# Editing an antibody against a capsid cement protein

The target was the capsid cement protein from Pseudoglutamicibacter cumminsii.

Target sequence: MAMNQLYPEARHIAVAAPNAIESGDPVIIGGLAGVAQTTAGKGETVTIWLDGSYELPVSGTPKTGDVVSLKGKTLAVGTGTAFGVVITADQAAGTAEIVPLGAHNPAAVASS

Starting antibody Fv, with heavy chain (HC) and light chain (LC) each numbered sequentially: VH: QVQLQQSGAELVRPGTSVKISCKASGYDSRKNWIGWVKQRPGHGLEWIGDILPLNGKTNYNEKFKGKATLTADTSSSTAYMQLSSLTSEDSAVYFCATDYGDGEYWGQGTTLTVSS VL: DIQMTQSSSSFSVSLGDRTTITCKASEDIFNNLAWFQQKPGNAPRLLISGANTLQTGVPSRFSGSGSGKDYTLSITSLQTEDVATYYCQQYYGGSYTFGGGTKLEIK

Predicted complex (target, then binder):
């Protein structure tokens, strides 16, 4: 065990919210792409999940293996900051099962 | 063809409420956020909030909490914004807007005049 | 809220000239920046998103640049149809904000 280790696993983390965030939101905070577990106002601590899969609304017609990006609040295949990968899509429901990129989101860092 | 059609101009008295509609057509509006923007002469553009019709989830600019209430009716593909306790500061043009595909689409605007 | 500042409220520019419009965010917005054009009586029109991505149908004389807090819209070879008010908008957070606008006039 490293003497400087704070958490043995970082599957969900607490960070300062850069803006108001609601539970279930897809969020990008700097280089992190995940799903909010908690609701928080700007500057308050929000807990986000960096792994797992989540059913999220996705615009257009996503398909398995597509990378979806977040532009504002909209998830879609195309332009924006890369958020995660589609596992399955439910076109009738307008949603998809998405695995977020977590702490492995170099596209979010590179866009700065 | 994606289109947002807003309800017509309103002339109302202070202290009343008004409800502005935004009817979406040409796409699946359920899974796309519909945002609302206020424009007063000399004050530029202000984002009011948005709604995802699929689940009714809303976000509001703090300035407009208590002033604006956003709702959506998926069966009619129509989003609504209700403005309450109207004052002259609420006189403006109000727009709805949405992203779809690579494009962004705006309603034609609804002029609200609050006059005593 | 993230505040967006456009330092100039208006410019007078000659046809054919190059013009730049600047926008400053109060904090990093990581290129979550859009530029809009609005003519009187019309809804705003999206020109650029992601700080530098030109929307379909927008003339190539428009371009965007910048990063962090500082962003620029450039118009080369100004045309008469470019007379409008230009707004920047951040969409990094859940509460979007616009700059105050910059009105472009022909002298």

Every structure and outcome described here was computed, and none was measured in an experiment.

## 1. LC Gly94Asp

In the starting design, which served as the first baseline, LC Gly94 in CDR-L3 hydrogen-bonded through its backbone to target Lys73. With aspartate in its place, predicted affinity was much lower, and the edit was dropped. The mutant could not be placed reliably on the target. An acid near a lysine may look attractive, but this position probably needed glycine's small size or backbone freedom.

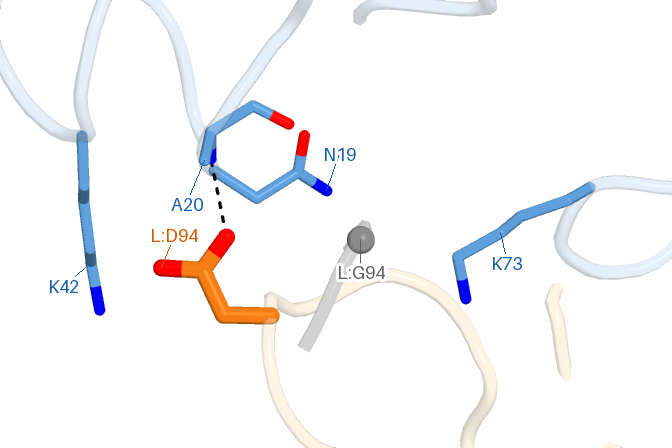
LC Gly94Asp near target Asn19, Ala20, Lys42 and Lys73, with the old residue in gray, the new one in orange and the target's residues in blue. Throughout, dashed lines are the polar contacts of just the one model drawn; the text follows the consensus of the predictions, so the two can differ.

## 2. LC Tyr96Trp

Tryptophan replaced LC Tyr96, a CDR-L3 residue that lay against target Gly72 and hydrogen-bonded to both the backbone and side chain of target Lys73. Predicted binding was reduced, so tyrosine stayed. No dependable bound arrangement emerged. Tryptophan is also aromatic, but its greater bulk and lack of a hydroxyl may have suited this target loop less well.

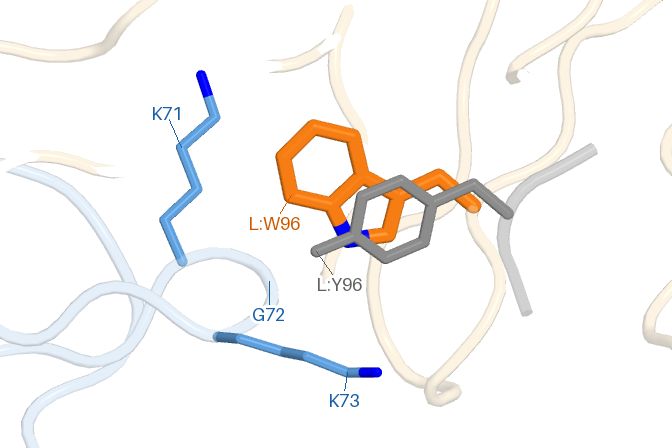
LC Tyr96Trp beside target Lys71, Gly72 and Lys73.

## 3. LC Tyr96Asp

The same tyrosine, with its contacts to target Gly72 and Lys73, was changed to aspartate. This edit was predicted to weaken binding greatly and was discarded. The geometry of the complex was again uncertain. Together with the tryptophan result, this suggested that the ring mattered and that a negative charge could not stand in for it.

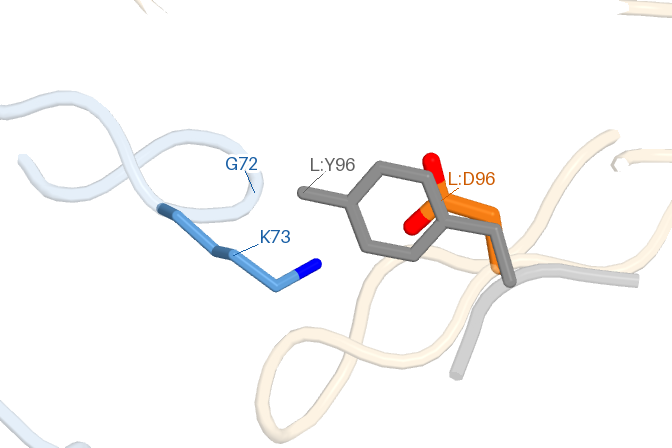
LC Tyr96Asp with target Gly72 and Lys73.

## 4. LC Asn32Leu

LC Asn32 in CDR-L1, which only grazed target Thr81, became leucine. Predicted binding was far weaker, and the baseline was retained. The mutant had no convincing placement, and the faint original contact did not explain so large a loss. The polar amide may have supported the surrounding antibody loops in a way that leucine could not.

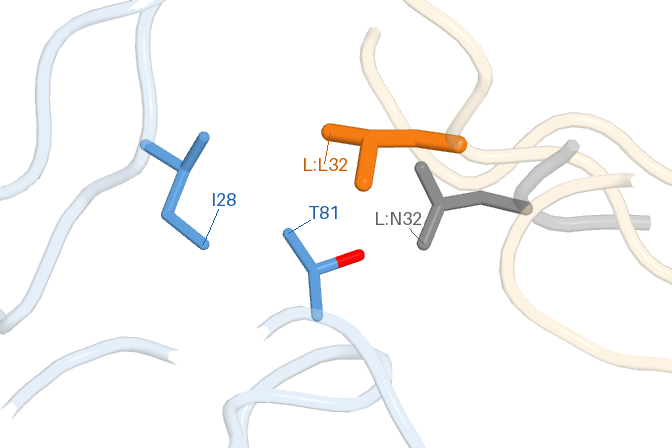
LC Asn32Leu near target Ile28 and Thr81.

## 5. LC Glu27Arg

Arginine reversed the charge of LC Glu27, a CDR-L1 residue that formed a salt bridge with target Lys42. The edit was expected to reduce affinity and was not kept.

Arginine merely brushed target Pro18. Elsewhere, HC Asn59 and LC Asn32 gained hydrogen bonds and LC Tyr92 gained packing, while HC Asp50 stopped packing against target Lys73 and LC Tyr96 lost its bond to that residue's backbone. Exchanging an attraction to target Lys42 for a possible repulsion was a likely part of the cost.

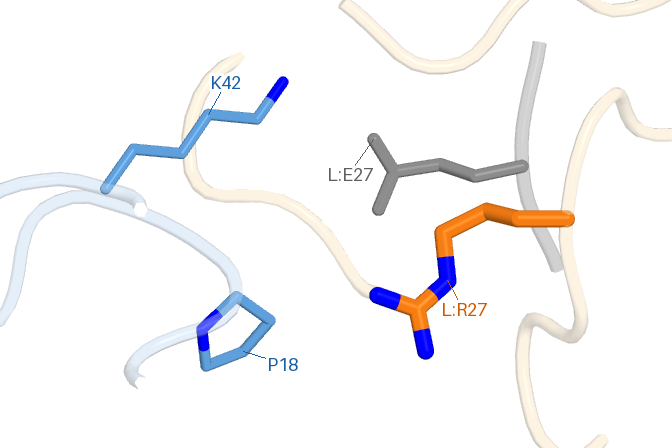
LC Glu27Arg with target Pro18 and Lys42.

## 6. LC Tyr91Lys

LC Tyr91 in CDR-L3 rested against target Lys71 and Gly72. When it became lysine, predicted affinity was much lower, and the mutant was set aside. Its position on the target was unresolved. The edit removed a broad ring and put a positive charge near target Lys71, and either change could have hurt.

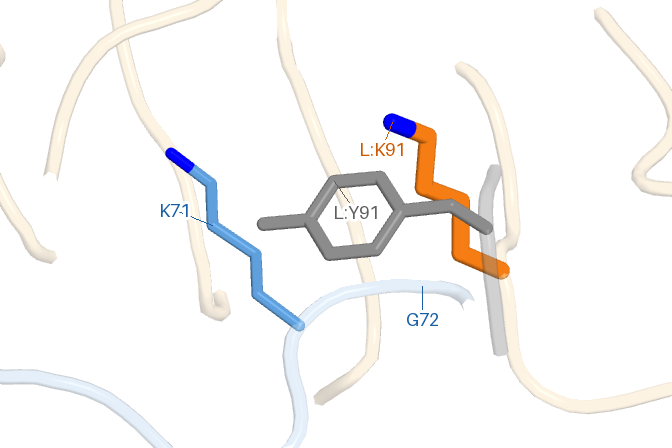
LC Tyr91Lys beside target Lys71 and Gly72.

## 7. HC Gly101Glu

Glutamate was introduced in CDR-H3 at HC Gly101, which made only glancing contact with target Ser59. Predicted binding was improved, and this mutant became the baseline. The glutamate had no consistent partner on the target, so direct contacts did not explain the gain. An effect on loop shape or overall charge was possible.

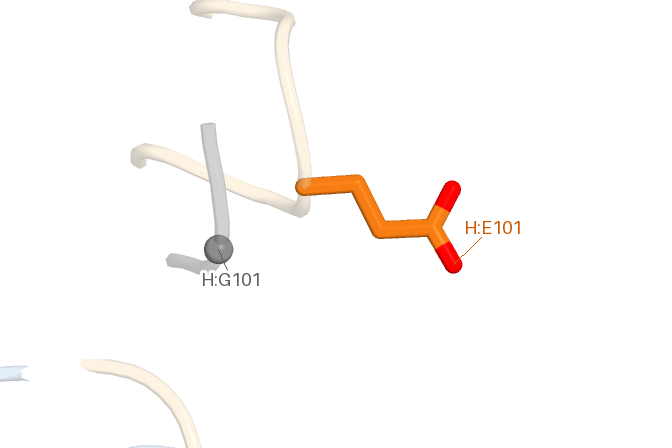
HC Gly101Glu, with no target residue close enough to be drawn.

## 8. LC Tyr91Thr

In the new baseline, LC Tyr91 leaned on target Lys71 and shared a backbone-to-backbone hydrogen bond with target Gly72. Threonine here was predicted to weaken binding sharply, so tyrosine remained. Both contacts survived, but the antibody shifted on the target. Since lysine and threonine both fared badly, the large ring probably helped set the binding orientation.

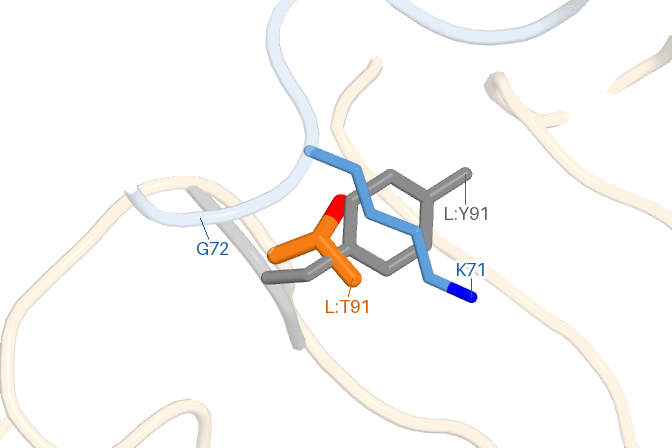
LC Tyr91Thr with target Lys71 and Gly72.

## 9. HC Asn32Tyr

HC Asn32 in CDR-H1, by now only lightly in contact with target Ser59, was changed to tyrosine. Predicted affinity was higher, and the edit joined HC Gly101Glu in the baseline. The tyrosine settled against target Gly60. Glycine leaves its backbone exposed, and a flat ring plausibly covered that surface better than the shorter asparagine could.

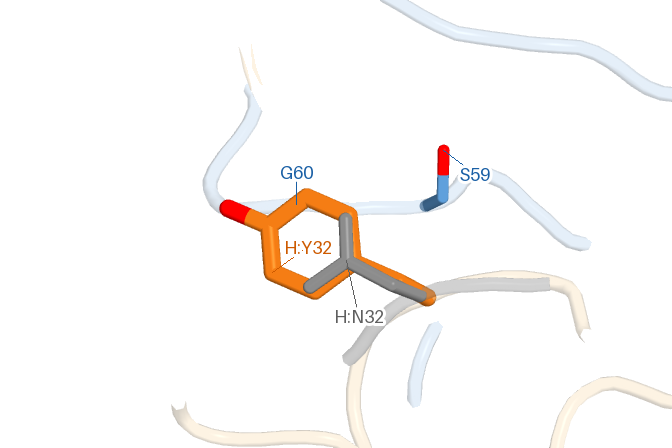
HC Asn32Tyr beside target Ser59 and Gly60.

## 10. HC Asn55Leu

Leucine replaced HC Asn55, a CDR-H2 residue that hydrogen-bonded to the backbone of target Ala93 and Gly94. Predicted binding was greatly reduced, and asparagine was kept.

Leucine made nonpolar contacts with target Pro57, Ala93 and Thr95, but its side chain could not supply the hydrogen bonds. HC Trp33 also lost its bond to target Leu75, and HC Leu52 and Leu54 each lost some packing. The amide apparently anchored this region in a way that hydrophobic contact did not replace.

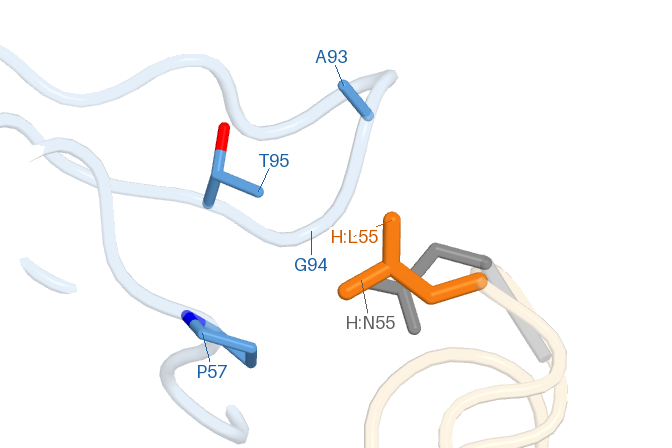
HC Asn55Leu among target Pro57, Ala93, Gly94 and Thr95.

## 11. HC Trp33Phe

HC Trp33 in CDR-H1 lay across target Pro57, Ser59 and Thr74 and hydrogen-bonded to the backbone of target Leu75. Changing it to phenylalanine was expected to enhance affinity, and the edit was carried into the baseline.

Phenylalanine still pressed against target Ser59 and Thr74, and its backbone hydrogen-bonded to that serine. LC Tyr91 now reached target Thr79, and LC Gly94 gained a backbone bond with target Gly72, although HC Leu52 lost its contacts with target Pro57 and Ser59. The smaller ring may have let CDR-L3 seat more closely, outweighing the losses.

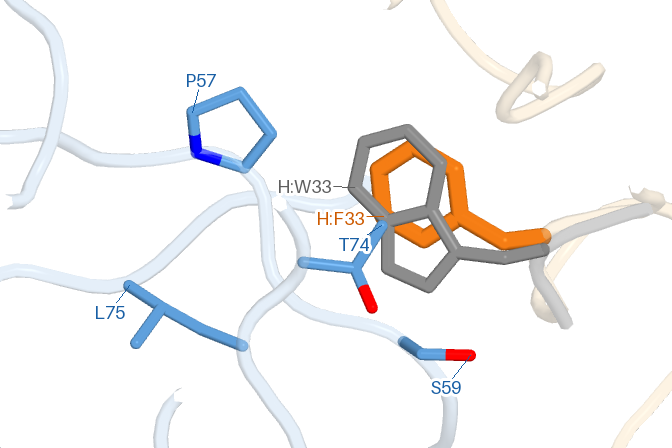
HC Trp33Phe with target Pro57, Ser59, Thr74 and Leu75.

## 12. LC Tyr92Phe

This edit removed the hydroxyl from LC Tyr92 in CDR-L3, which hydrogen-bonded to the backbone of target Gly30. Predicted binding was essentially unchanged, and the baseline stood. Phenylalanine nestled against target Ile28 and Thr81, and LC Asn32 gained a bond to that threonine's backbone, while the LC Glu27 salt bridge disappeared. Gains and losses seemed to cancel.

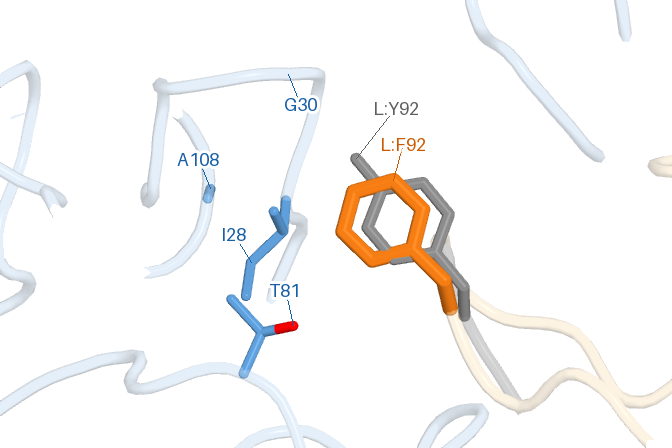
LC Tyr92Phe near target Ile28, Gly30, Thr81 and Ala108.

## 13. LC Gly93Tyr

Tyrosine took the place of LC Gly93, a CDR-L3 residue that skimmed target Asn19 and Ile28. Predicted affinity stayed about the same, so the edit was not adopted. The ring contacted target Pro18, Asn19, Val27, Ile28 and Leu70, and a like-charge pairing between HC Glu62 and target Glu22 was relieved. However, the LC Glu27 salt bridge and the LC Tyr92 hydrogen bond were lost, perhaps offsetting these benefits.

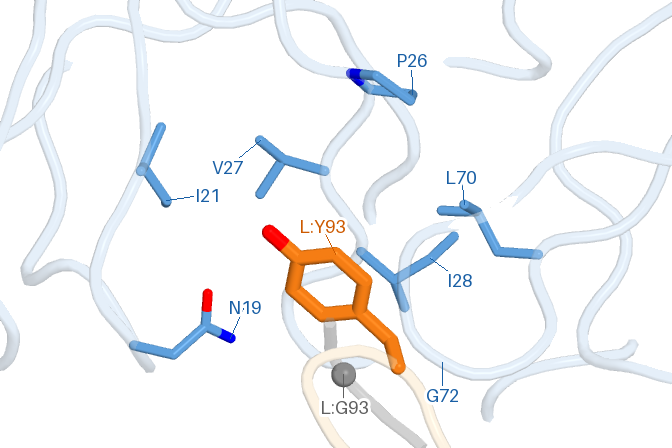
LC Gly93Tyr among target residues including Asn19, Val27, Ile28 and Leu70.

## 14. HC Leu54Ala

HC Leu54 in CDR-H2, which sat against target Ala92 and Ala93, was shortened to alanine. There was little change in predicted binding, and the baseline kept its leucine. Alanine scarcely reached target Ala92, Ala93 and Gly94, which suggested that leucine's packing against this helical patch had contributed little.

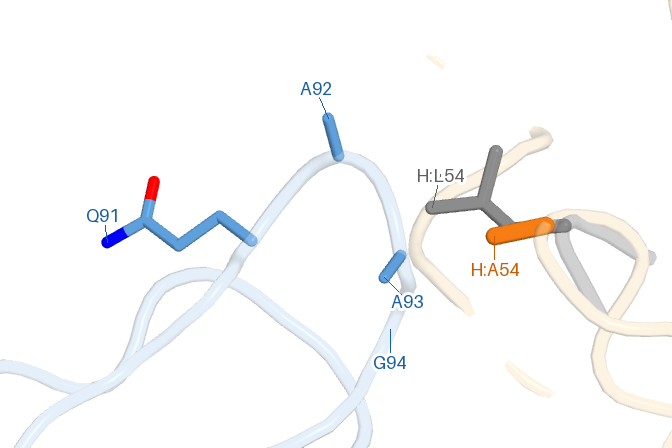
HC Leu54Ala beside target Gln91, Ala92, Ala93 and Gly94.

## 15. LC Gly94Trp

LC Gly94, now joined to target Gly72 by a backbone-to-backbone hydrogen bond, became tryptophan. Predicted binding was much weaker, and the edit was rejected. Tryptophan spread over target Asn19, Pro26, Val27 and Lys73, but the backbone bond was gone. Making room for the side chain probably disturbed the close fit between the two loops.

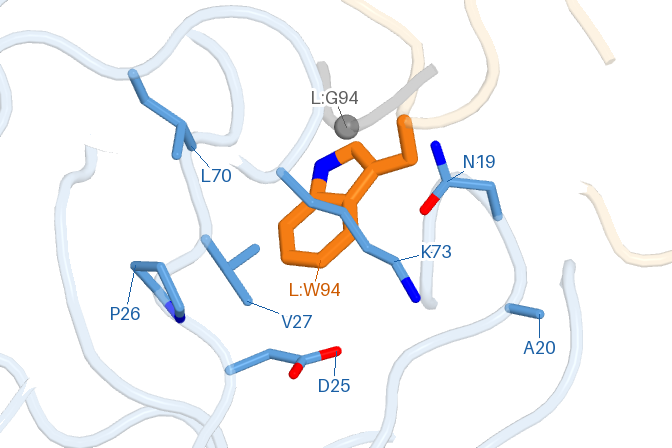
LC Gly94Trp with target residues including Asn19, Pro26, Val27 and Lys73.

## 16. HC Asp50Pro

Proline replaced HC Asp50 in CDR-H2, which had paired with target Lys73 in the starting design but only grazed target Thr74 in the baseline. The edit was expected to reduce affinity substantially and was left out. Proline packed against target Thr74, while LC Gly94 lost its bond to target Gly72. Proline restricts the backbone and has no amide hydrogen, so it may have distorted the strand supporting the binding loops.

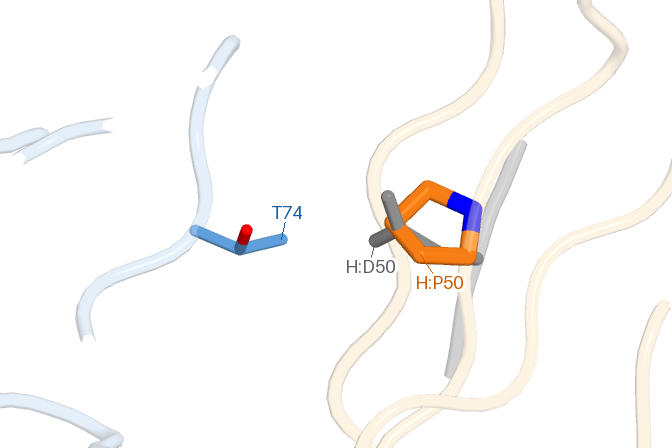
HC Asp50Pro beside target Thr74.

## 17. LC Gly94Tyr

Tyrosine was placed at LC Gly94, the backbone partner of target Gly72. Predicted affinity was far lower, and glycine stayed. Tyrosine contacted target Asn19, Ile21, Val27 and Lys73 and hydrogen-bonded to the backbone of target Pro26, but the bond to target Gly72 was lost. As in the previous two mutants, HC Glu62 was no longer close to target Glu22, and this did not compensate. Aspartate, tryptophan and tyrosine all pointed to a need for glycine's compactness or flexibility.

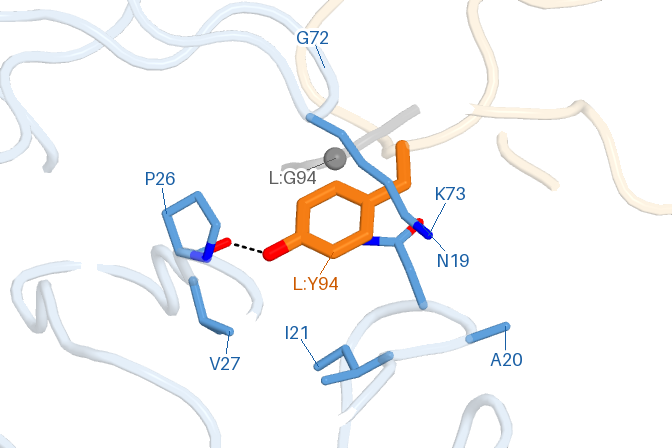
LC Gly94Tyr among target residues including Asn19, Ile21, Pro26, Val27, Gly72 and Lys73.

## What the predictions favored

The best design was mutant 11, which combined HC Gly101Glu, HC Asn32Tyr and HC Trp33Phe. Its predicted affinity was much higher than that of the starting antibody, and its interface was modelled with confidence.

Final sequence: VH: QVQLQQSGAELVRPGTSVKISCKASGYDSRKYFIGWVKQRPGHGLEWIGDILPLNGKTNYNEKFKGKATLTADTSSSTAYMQLSSLTSEDSAVYFCATDYEDGEYWGQGTTLTVSS VL: DIQMTQSSSSFSVSLGDRTTITCKASEDIFNNLAWFQQKPGNAPRLLISGANTLQTGVPSRFSGSGSGKDYTLSITSLQTEDVATYYCQQYYGGSYTFGGGTKLEIK

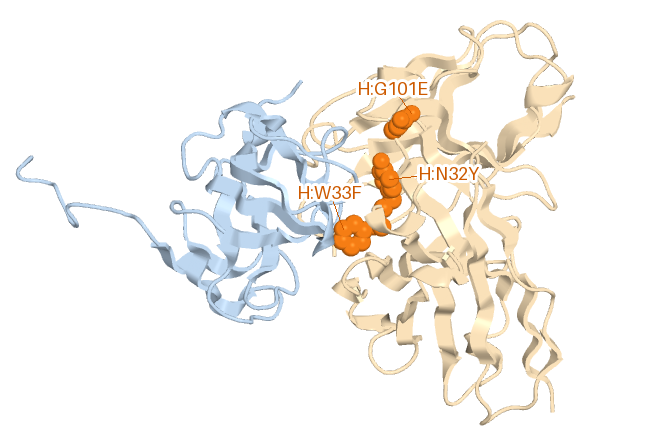
The final complex, with the target in pale blue, the antibody in pale orange and the side chains changed by HC Asn32Tyr, Trp33Phe and Gly101Glu as orange spheres.

The predictions favored a close fit between CDR-L3 and target Lys71 and Gly72, with tyrosines at LC positions 91 and 96 and glycine at LC position 94. On the heavy chain, they preferred tyrosine at position 32 against target Gly60, phenylalanine over tryptophan at position 33 against target Ser59 and Thr74, and a hydrogen-bonding asparagine at position 55 for the backbone of target Ala93 and Gly94.

Polar and charged residues completed the modelled interface. LC Asn32 bonded to target Thr81, and LC Glu27 paired with target Lys42. HC Asp99 and Glu104 met target Lys71, and HC Lys65 met target Glu22, although no edit tested those pairs. Glutamate was also favored at HC position 101 without a steady contact.

The predictions argued against removing the tyrosine rings at LC positions 91 and 96, adding a side chain at LC Gly94, replacing LC Asn32 or HC Asn55 with leucine, reversing the charge of LC Glu27, or putting proline at HC position 50. Above all, they disfavored extra packing that came at the expense of the hydrogen bonds made by LC Gly94 and HC Asn55.